# A minibinder on the strands of an Enterobacterales periplasmic protein

The starting design, a 70-residue minibinder, laid its helix across the strands of a periplasmic protein from Enterobacterales, with its own strands and a loop alongside.

Target sequence: MKKRTFVLAILLPMLMSAVQAAPSPGSPPQVIKARFNQFQVGDKTICLDEFTYPNNQKMKSFESGYVIAKQKDVLTYEIVSMYLLGNDVTATVKAVVESRLKQKGMSTVFKQAYIDVNGMDKPEQAAAKSNLIQEFQKMVSTKQDDLPYSAIVVNDQGYVITTVEKNGTNVSECFVTPVKKAEKG

Starting design: MEEKEIYRTEEIRVFARDKEIGGRPYHEVRFELDDGEEDTAYFPARWSLEEIVNLIRLDVDNFIELVRSS

Predicted structure:
Amino acid sequence: MKKRTFVLAILLPMLMSAVQAAPSPGSPPQVIKARFNQFQVGDKTICLDEFTYPNNQKMKSFESGYVIAKQKDVLTYEIVSMYLLGNDVTATVKAVVESRLKQKGMSTVFKQAYIDVNGMDKPEQAAAKSNLIQEFQKMVSTKQDDLPYSAIVVNDQGYVITTVEKNGTNVSECFVTPVKKAEKG
Amino acid sequence: MEEKEIYRTEEIRVFARDKEIGGRPYHEVRFELDDGEEDTAYFPARWSLEEIVNLIRLDVDNFIELVRSS
């Protein structure tokens, strides 16, 4: 889940407001591009996301990512993203994602996605569960273009993406971790 | 500063303590599996321990996969 850091944070902000930038300047684009190009196959990330709606309701998610392919200015990675939706309900998105550097920002697209919802197994919840799955399906079916570099701050441990939209604000805090045994588990 | 056991089942034991990384506060969450394997994940302190436990309780297999993929 929240390997959506690159993906869901990018998708949500860009889908809802293509022109919004972070409240403060991001890192210089050259620094962001250098960090992007430092990723190698096998590198891993953990990201924690918090989306705040205008009514101050929040949606939190936790995501891990694993880089499976690298080409010039293109990363392909696998994600597992878990969302805490309240009332003992979680959603999990497992996906393959492609991110691409462009001149003014990054684009992201889901190549494959699987959505699972836990905690809504009662018959009276069936319609609500179906609607929730549809919302996540819509999210993963939408290509995000041009997350501006101004939304991205690189730091010693990873990076932070902050996007401000008319429908809310997302903060994604991401940590790049050393390669772990990928075969465990 | 001391670890606290925050969750336990037959499959997993989960411990947490406060940790600062790069000037920012985190929950250092360590877990032990029934086969003796251990792993650690870091959650920003603004996430409550209740939320972390809910993530684990509601979908332990996906939580383990998520941590091990990171």
């Amino acid at each position: 889940m929240k390997k959506r850091t690159f993906v869901l944070a990018i998708l949500l902000p860009m889908l809802m407001s293509a022109v919004q930038a972070a409240p403060s300047p991001g890192s210089p684009p050259q620094v962001i591009k250098a960090r992007f190009n430092q990723f190698q196959v096998g590198d891993k990330t953990i990201c924690l996301d918090e989306f705040t709606y205008p009514n101050n309701q929040k949606m939190k998610s936790f995501e891990s990512g694993y880089v499976i392919a690298k080409q010039k200015d293109v990363l392909t990675y696998e994600i597992v993203s878990m969302y805490l939706l309240g009332n003992d309900v979680t959603a999990t998105v497992k996906a393959v994602v492609e991110s691409r550097l462009k001149q003014k920002g990054m684009s992201t697209v889901f190549k494959q996605a699987y959505i699972d919802v836990n905690g809504m197994d009662k018959p009276e919840q069936a319609a609500a569960k179906s609607n929730l799955i549809q919302e996540f399906q819509k999210m993963v079916s939408t290509k995000q273009d041009d997350l501006p570099y101004s939304a991205i701050v690189v730091n010693d441990q990873g990076y932070v993406i902050t996007t401000v939209e008319k429908n809310g604000t997302n903060v994604s805090e991401c940590f790049v971790t050393p390669v772990k045994k990928a075969e465990k588990g | 500063m001391e670890e606290k056991e925050i969750y336990r089942t037959e499959e997993i034991r989960v411990f947490a303590r406060d940790k600062e990384i790069g000037g920012r506060p985190y929950h250092e969450v360590r877990f032990e599996l029934d086969d003796g394997e251990e792993d650690t994940a870091y959650f920003p302190a603004r996430w409550s321990l209740e939320e972390i436990v809910n993530l684990i309780r509601l979908d332990v297999d996906n939580f383990i996969e998520l941590v091990r993929s990171s």

The binder's Leu55 and Leu66 covered target Phe62 and Met82, while its loop residue Trp47 lay against target Leu48, Lys60 and their neighbours. Salt bridges reached target Lys60, Asp88, Lys94 and Glu173.

All structures and outcomes here were computed from models of the interface, not measured. Each trial made replacements in the best binder so far, called the template.

## Trial 1: p.Phe43Tyr and p.Arg57Lys

Strand residue Phe43 rested on target Phe62, and helix residue Arg57 paired with target Asp88. The variant behaved in prediction as a compromised binder. It could not be placed reliably, so no contacts explained the loss, and the starting design remained the template.

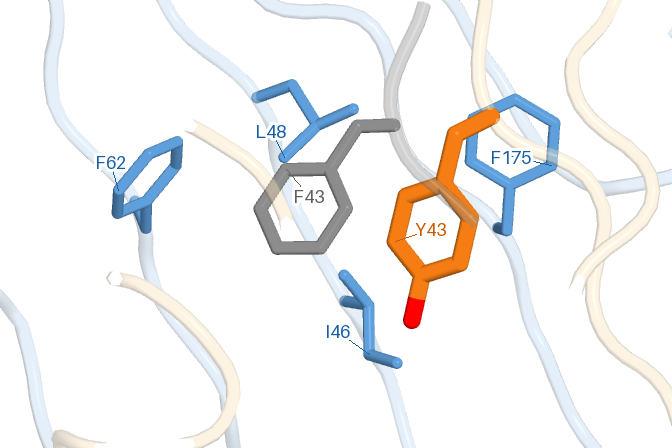
The p.Phe43Tyr site, with the old side chain gray, the new one orange, and target Ile46, Leu48, Phe62 and Phe175 blue. These views use one predicted model apiece and draw its polar contacts as dashes; the description keeps to bonds found in a majority of the models.

## Trial 2: p.Ile21Thr and p.Phe63Met

Ile21, on a strand, grazed target Gln157, while Phe63, on the helix, grazed target Met82. Set against the template, the variant's predicted binding was inferior. Its position was uncertain, and such faint original contacts offered little explanation. Neither replacement was kept.

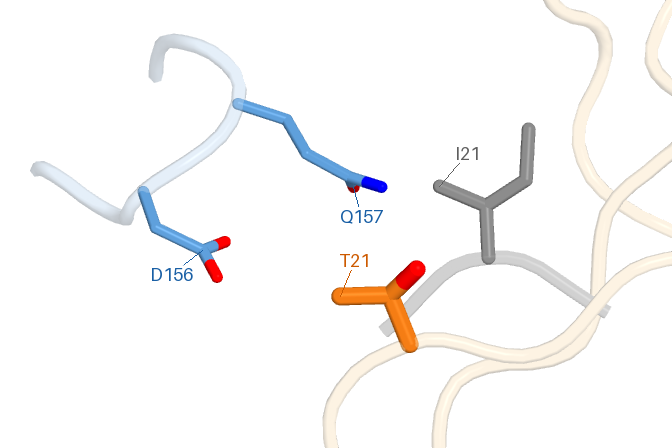
Replacement p.Ile21Thr beside target Asp156 and Gln157.

## Trial 3: p.Glu51Gln and p.Glu65Ser

These helix glutamates formed salt bridges, Glu51 with target Lys60 and Glu65 with target Lys94. Modelling suggested that the replacements loosened binding, and they were dropped. No dependable complex emerged, possibly because removing two negative charges together weakened attraction to the lysines.

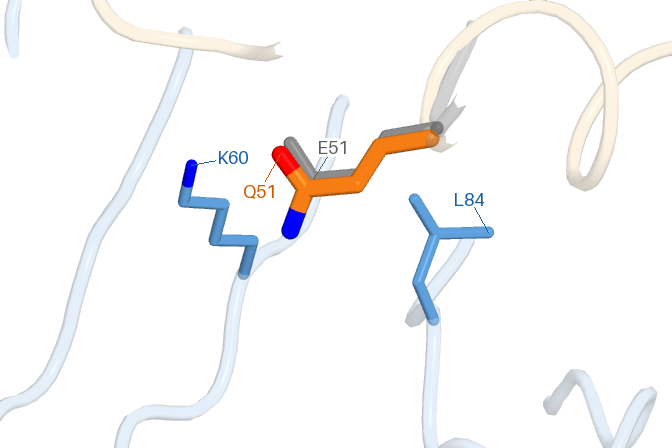
Replacement p.Glu51Gln, overlaid on the template's pose, with target Lys60 and Leu84.

## Trial 4: p.Pro44Ala and p.Phe63Met

Strand residue Pro44 brushed target Leu48, as Phe63 did target Met82. The variant was predicted to lose affinity and was discarded, its placement unresolved. Both losing pairs with p.Phe63Met cast suspicion on that replacement, but it was never tested alone.

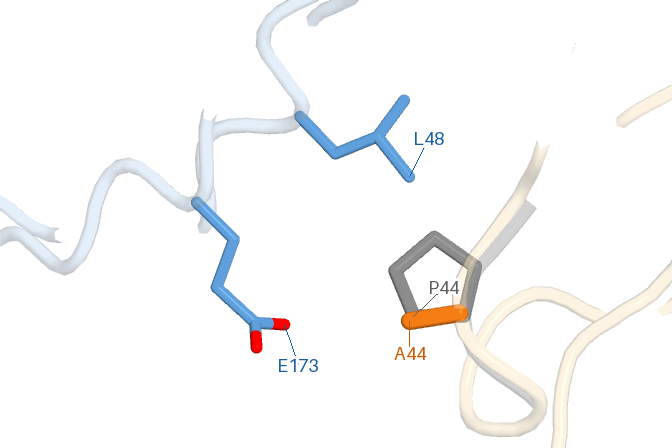
Replacement p.Pro44Ala with target Leu48 and Glu173.

## Trial 5: p.Leu66Glu and p.Arg68Tyr

Late in the helix, Leu66 covered a target patch including Phe62, Ser64, Val80 and Met82, whereas Arg68 hardly reached target Lys44. Modelled with the target, the variant seemed a weaker binder, so the template stood. It had no clear binding geometry, perhaps because a carboxylate is costly to bury on a largely nonpolar patch.

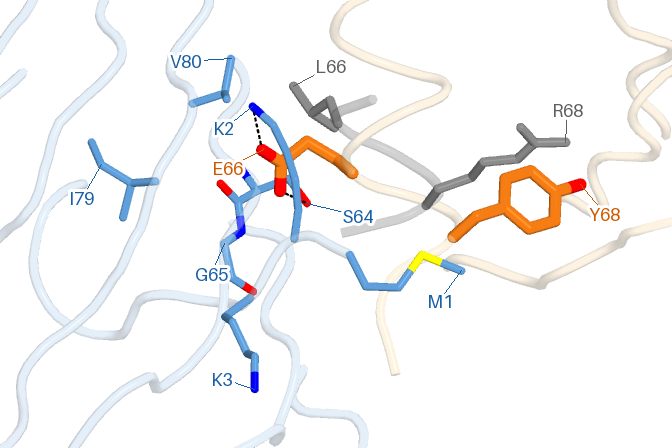
Replacements p.Leu66Glu and p.Arg68Tyr with target residues including Ser64, Gly65, Ile79 and Val80.

## Trial 6: p.Leu55Tyr and p.Glu65Gln

Helix residue Leu55 sat among target Phe62, Met82 and Leu84, and Glu65 met target Val80 and Lys94. The computed variant behaved as an impaired binder and was set aside. Its contacts were undetermined, though tyrosine may have been too bulky for leucine's place.

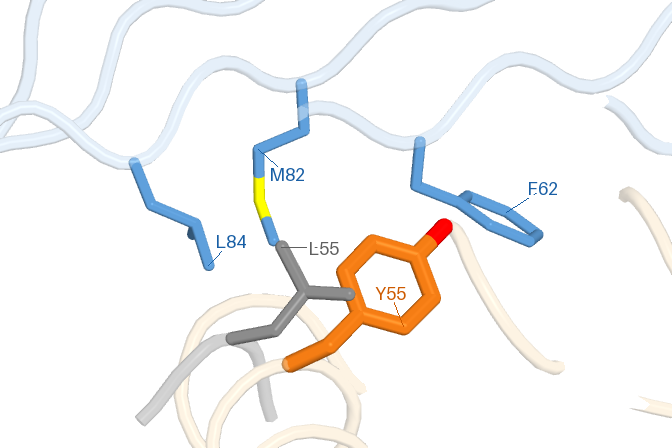
Replacement p.Leu55Tyr among target Phe62, Met82 and Leu84.

## Trial 7: p.Leu58Glu and p.Val67Trp

On the helix, Leu58 leaned against target Asp88 and Thr90, while Val67 had no lasting target contact. Predicted binding was far inferior to that of the template, which was retained. No trustworthy arrangement was found. Glutamate may have repelled target Asp88, or the large tryptophan may have disturbed the binder itself.

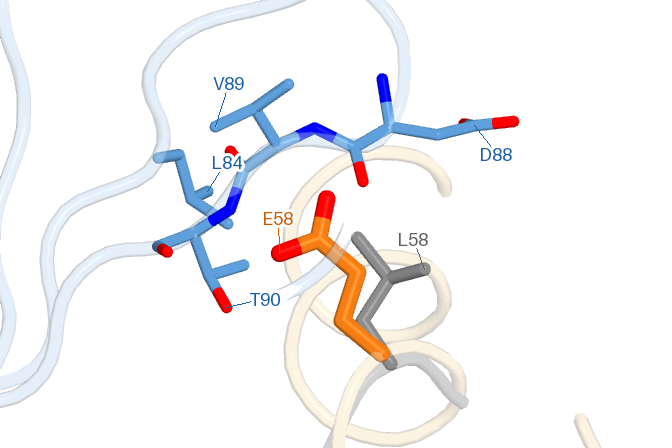
Replacement p.Leu58Glu, overlaid on the template's pose, with target Leu84, Asp88, Val89 and Thr90.

## Trial 8: p.Arg24Lys and p.Trp47Phe

Strand residue Arg24 paired with target Glu173, and Trp47 spanned target Leu48, Lys60, Ser61, Phe62 and Leu84. The models suggested looser binding, and the pair was not adopted. The variant docked ambiguously, plausibly because phenylalanine could not cover as much surface as tryptophan.

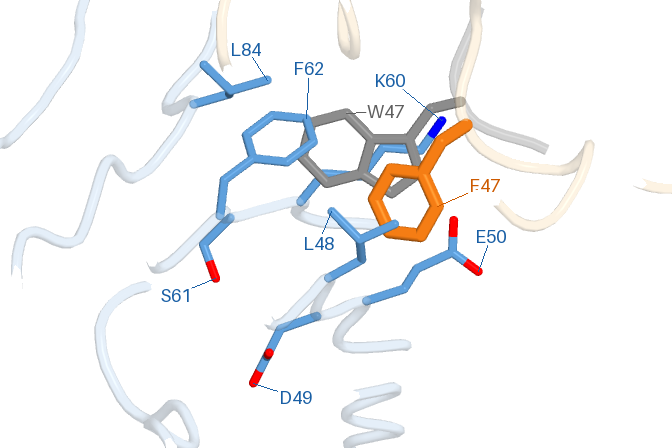
Replacement p.Trp47Phe with target residues including Leu48, Lys60, Ser61, Phe62 and Leu84.

## Trial 9: p.Arg57Lys and p.Leu66His

Arg57 bridged to target Asp88, and Leu66 occupied the patch around target Phe62 and Met82. The variant was expected to lose affinity and went no further. Its contacts could not be assigned. Both positions had figured in earlier losses, so either a shorter cation at 57 or a more polar residue at 66 could have contributed.

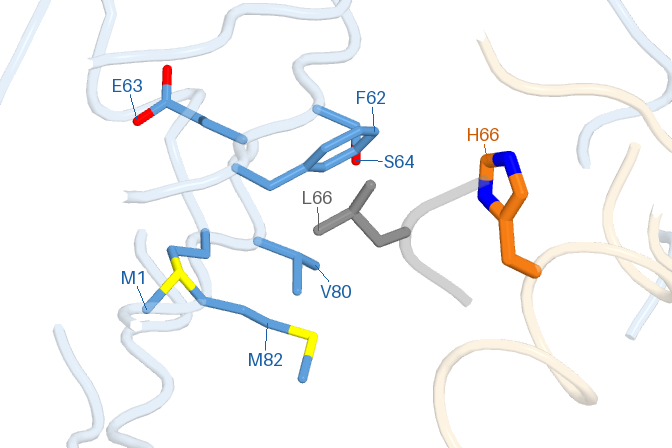
Replacement p.Leu66His, overlaid on the template's pose, near target Phe62, Ser64, Val80 and Met82.

## Trial 10: p.Leu55Phe and p.Phe63Trp

Leu55 nestled against target Phe62, Met82 and Leu84, with Phe63 just reaching the same methionine. The modelled variant appeared to bind more weakly, leaving the template unchanged. It lacked a settled orientation; crowding by larger rings would fit both this result and the one with tyrosine at 55.

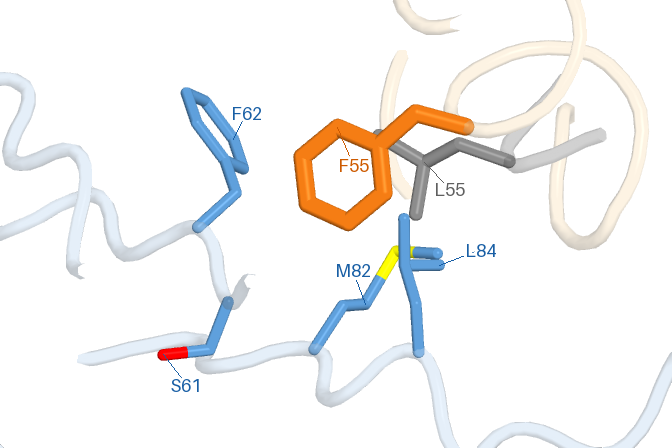
Replacement p.Leu55Phe with target Ser61, Phe62, Met82 and Leu84.

## Trial 11: p.Arg24Lys and p.Arg46Ser

Arg24 and loop residue Arg46 both formed salt bridges with target Glu173. The variant behaved in prediction as a greatly improved binder and became the template.

Lys24 kept its bridge, while Ser46 made a hydrogen bond to target Glu50 and a backbone hydrogen bond with target Lys60. The binder shifted, so that its Tyr26 hydrogen-bonded to target Glu173, its Asp39 paired with target Lys44, and its Ala41 met target Ile46. Binder Asp59 no longer lay close to the like-charged target Asp116, although binder Asn62 lost packing against target Met82 and Thr92.

A smaller loop residue may have allowed better seating. Lys24 had also appeared in a losing pair, which hinted at a role for Ser46 without isolating it.

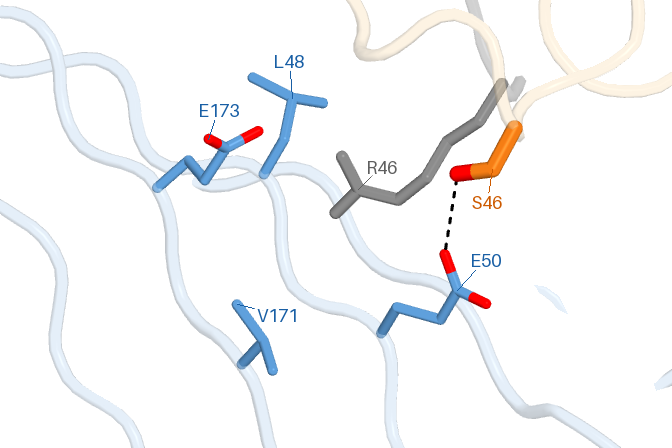
Replacement p.Arg46Ser with target Leu48, Glu50, Val171 and Glu173.

## Trial 12: p.Ala41Val and p.Ser69Arg

Strand residue Ala41 lay on target Ile46 and Phe62, and Ser69, at the helix end, skimmed target Tyr66. The variant was predicted to keep roughly the template's affinity and was not carried forward.

Arg69 gained a salt bridge with target Glu78 and a backbone hydrogen bond with target Lys44. However, Val41 touched its partners only lightly, and losses elsewhere included the bridge from binder Asp39 to target Lys44. These changes probably cancelled out.

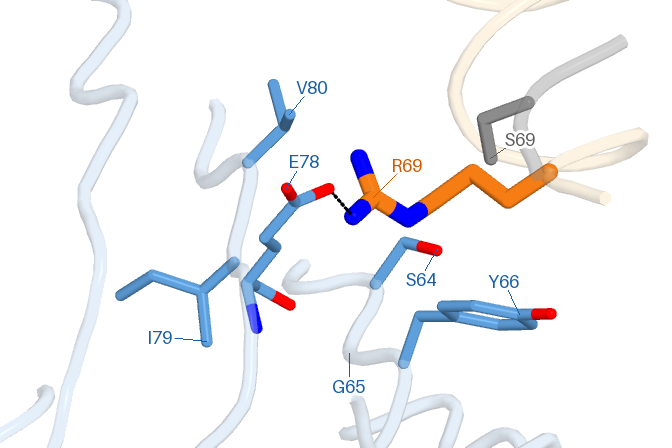
Replacement p.Ser69Arg with target residues including Tyr66 and Glu78.

## Trial 13: p.Glu51Ala and p.Asn62Ser

Glu51 paired with target Lys60 and lay against target Leu84, while helix residue Asn62 hydrogen-bonded to target Thr92 and Lys94. In modelling, the variant seemed a far weaker binder and was rejected. No credible complex was obtained; shortening both side chains may have removed two anchors of the helix.

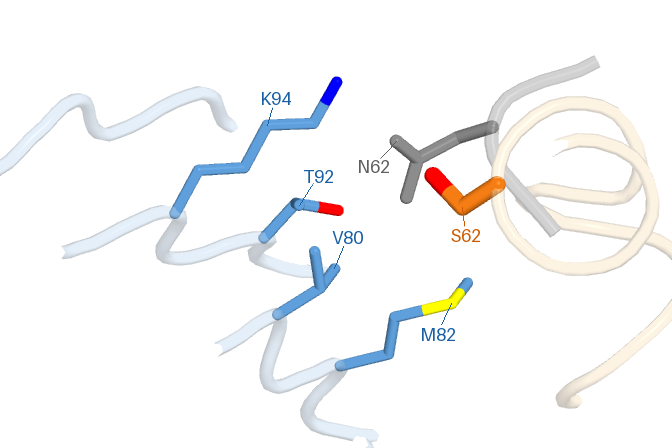
Replacement p.Asn62Ser, overlaid on the template's pose, with target Val80, Met82, Thr92 and Lys94.

## Trial 14: p.Asp59Asn and p.Asn62Asp

Asp59 made only glancing contact with target Met82, Thr92 and Asn118. One helical turn away, Asn62 bonded to target Thr92 and Lys94. The computed variant behaved as a much improved binder and became the template.

Asn59 rested on target Met82 and hydrogen-bonded to target Thr90, Thr92 and Asn118. Asp62 lay against target Val80 and Met82 and formed a salt bridge with target Lys94, which lost its bridge to binder Glu65. Moving the charge probably suited both sites: the carboxylate met a lysine, while the amide, able to donate and accept hydrogen bonds, met neutral polar groups. The two contributions were not separated.

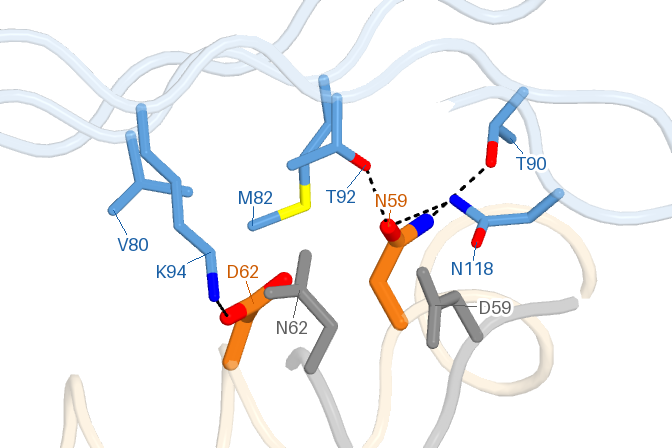
Replacements p.Asp59Asn and p.Asn62Asp with target Val80, Met82, Thr90, Thr92, Lys94 and Asn118.

## Trial 15: p.Tyr42Phe and p.Leu55Val

Strand residue Tyr42 contacted target Phe175, and Leu55 contacted target Phe62 and Met82. Predicted binding was about indistinguishable from that of the template, which stayed in place. Phe42 retained its partner, and Val55 met target Met82 and Leu84. Apparently the hydroxyl was dispensable and a smaller aliphatic residue tolerable, at least together.

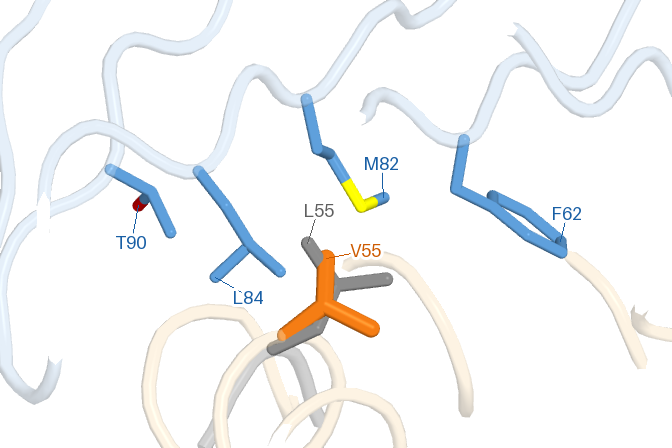
Replacement p.Leu55Val with target Phe62, Met82, Leu84 and Thr90.

## The resulting design and the target's preferences

The best design carried p.Arg24Lys, p.Arg46Ser, p.Asp59Asn and p.Asn62Asp. Its interface was modelled with confidence, and its predicted binding far surpassed that of the starting design.

Final design: MEEKEIYRTEEIRVFARDKEIGGKPYHEVRFELDDGEEDTAYFPASWSLEEIVNLIRLNVDDFIELVRSS

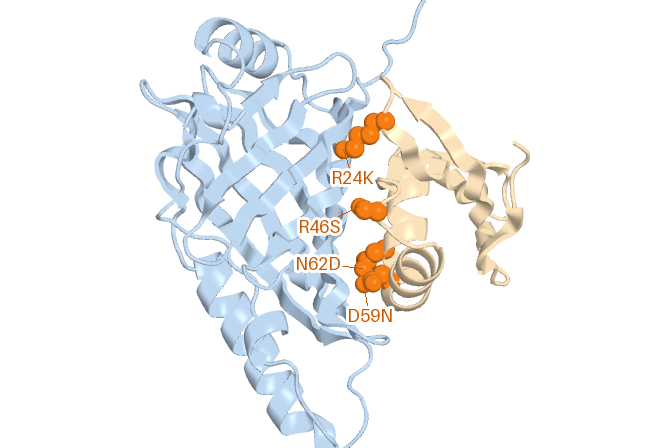
The whole final complex, with the target pale blue, the binder pale orange and side chains that differ from the start as orange spheres.

The predictions favored nonpolar cover for target Leu48, Phe62 and Met82, supplied by aromatic binder residues at 43, 47 and 63 and aliphatic ones at 55 and 66, with Leu58 alongside. Around this core they favored a small polar residue at binder position 46, an amide at 59, acids at 51 and 62 facing target Lys60 and Lys94, and cations at 24 and 57 facing target Glu173 and Asp88.

Because replacements came in pairs, individual cautions remained inferences. The predictions disfavored binders with aromatic bulk at 55, glutamate at 58, polar residues at 66, a smaller ring at 47, or shortened side chains at both 51 and 62.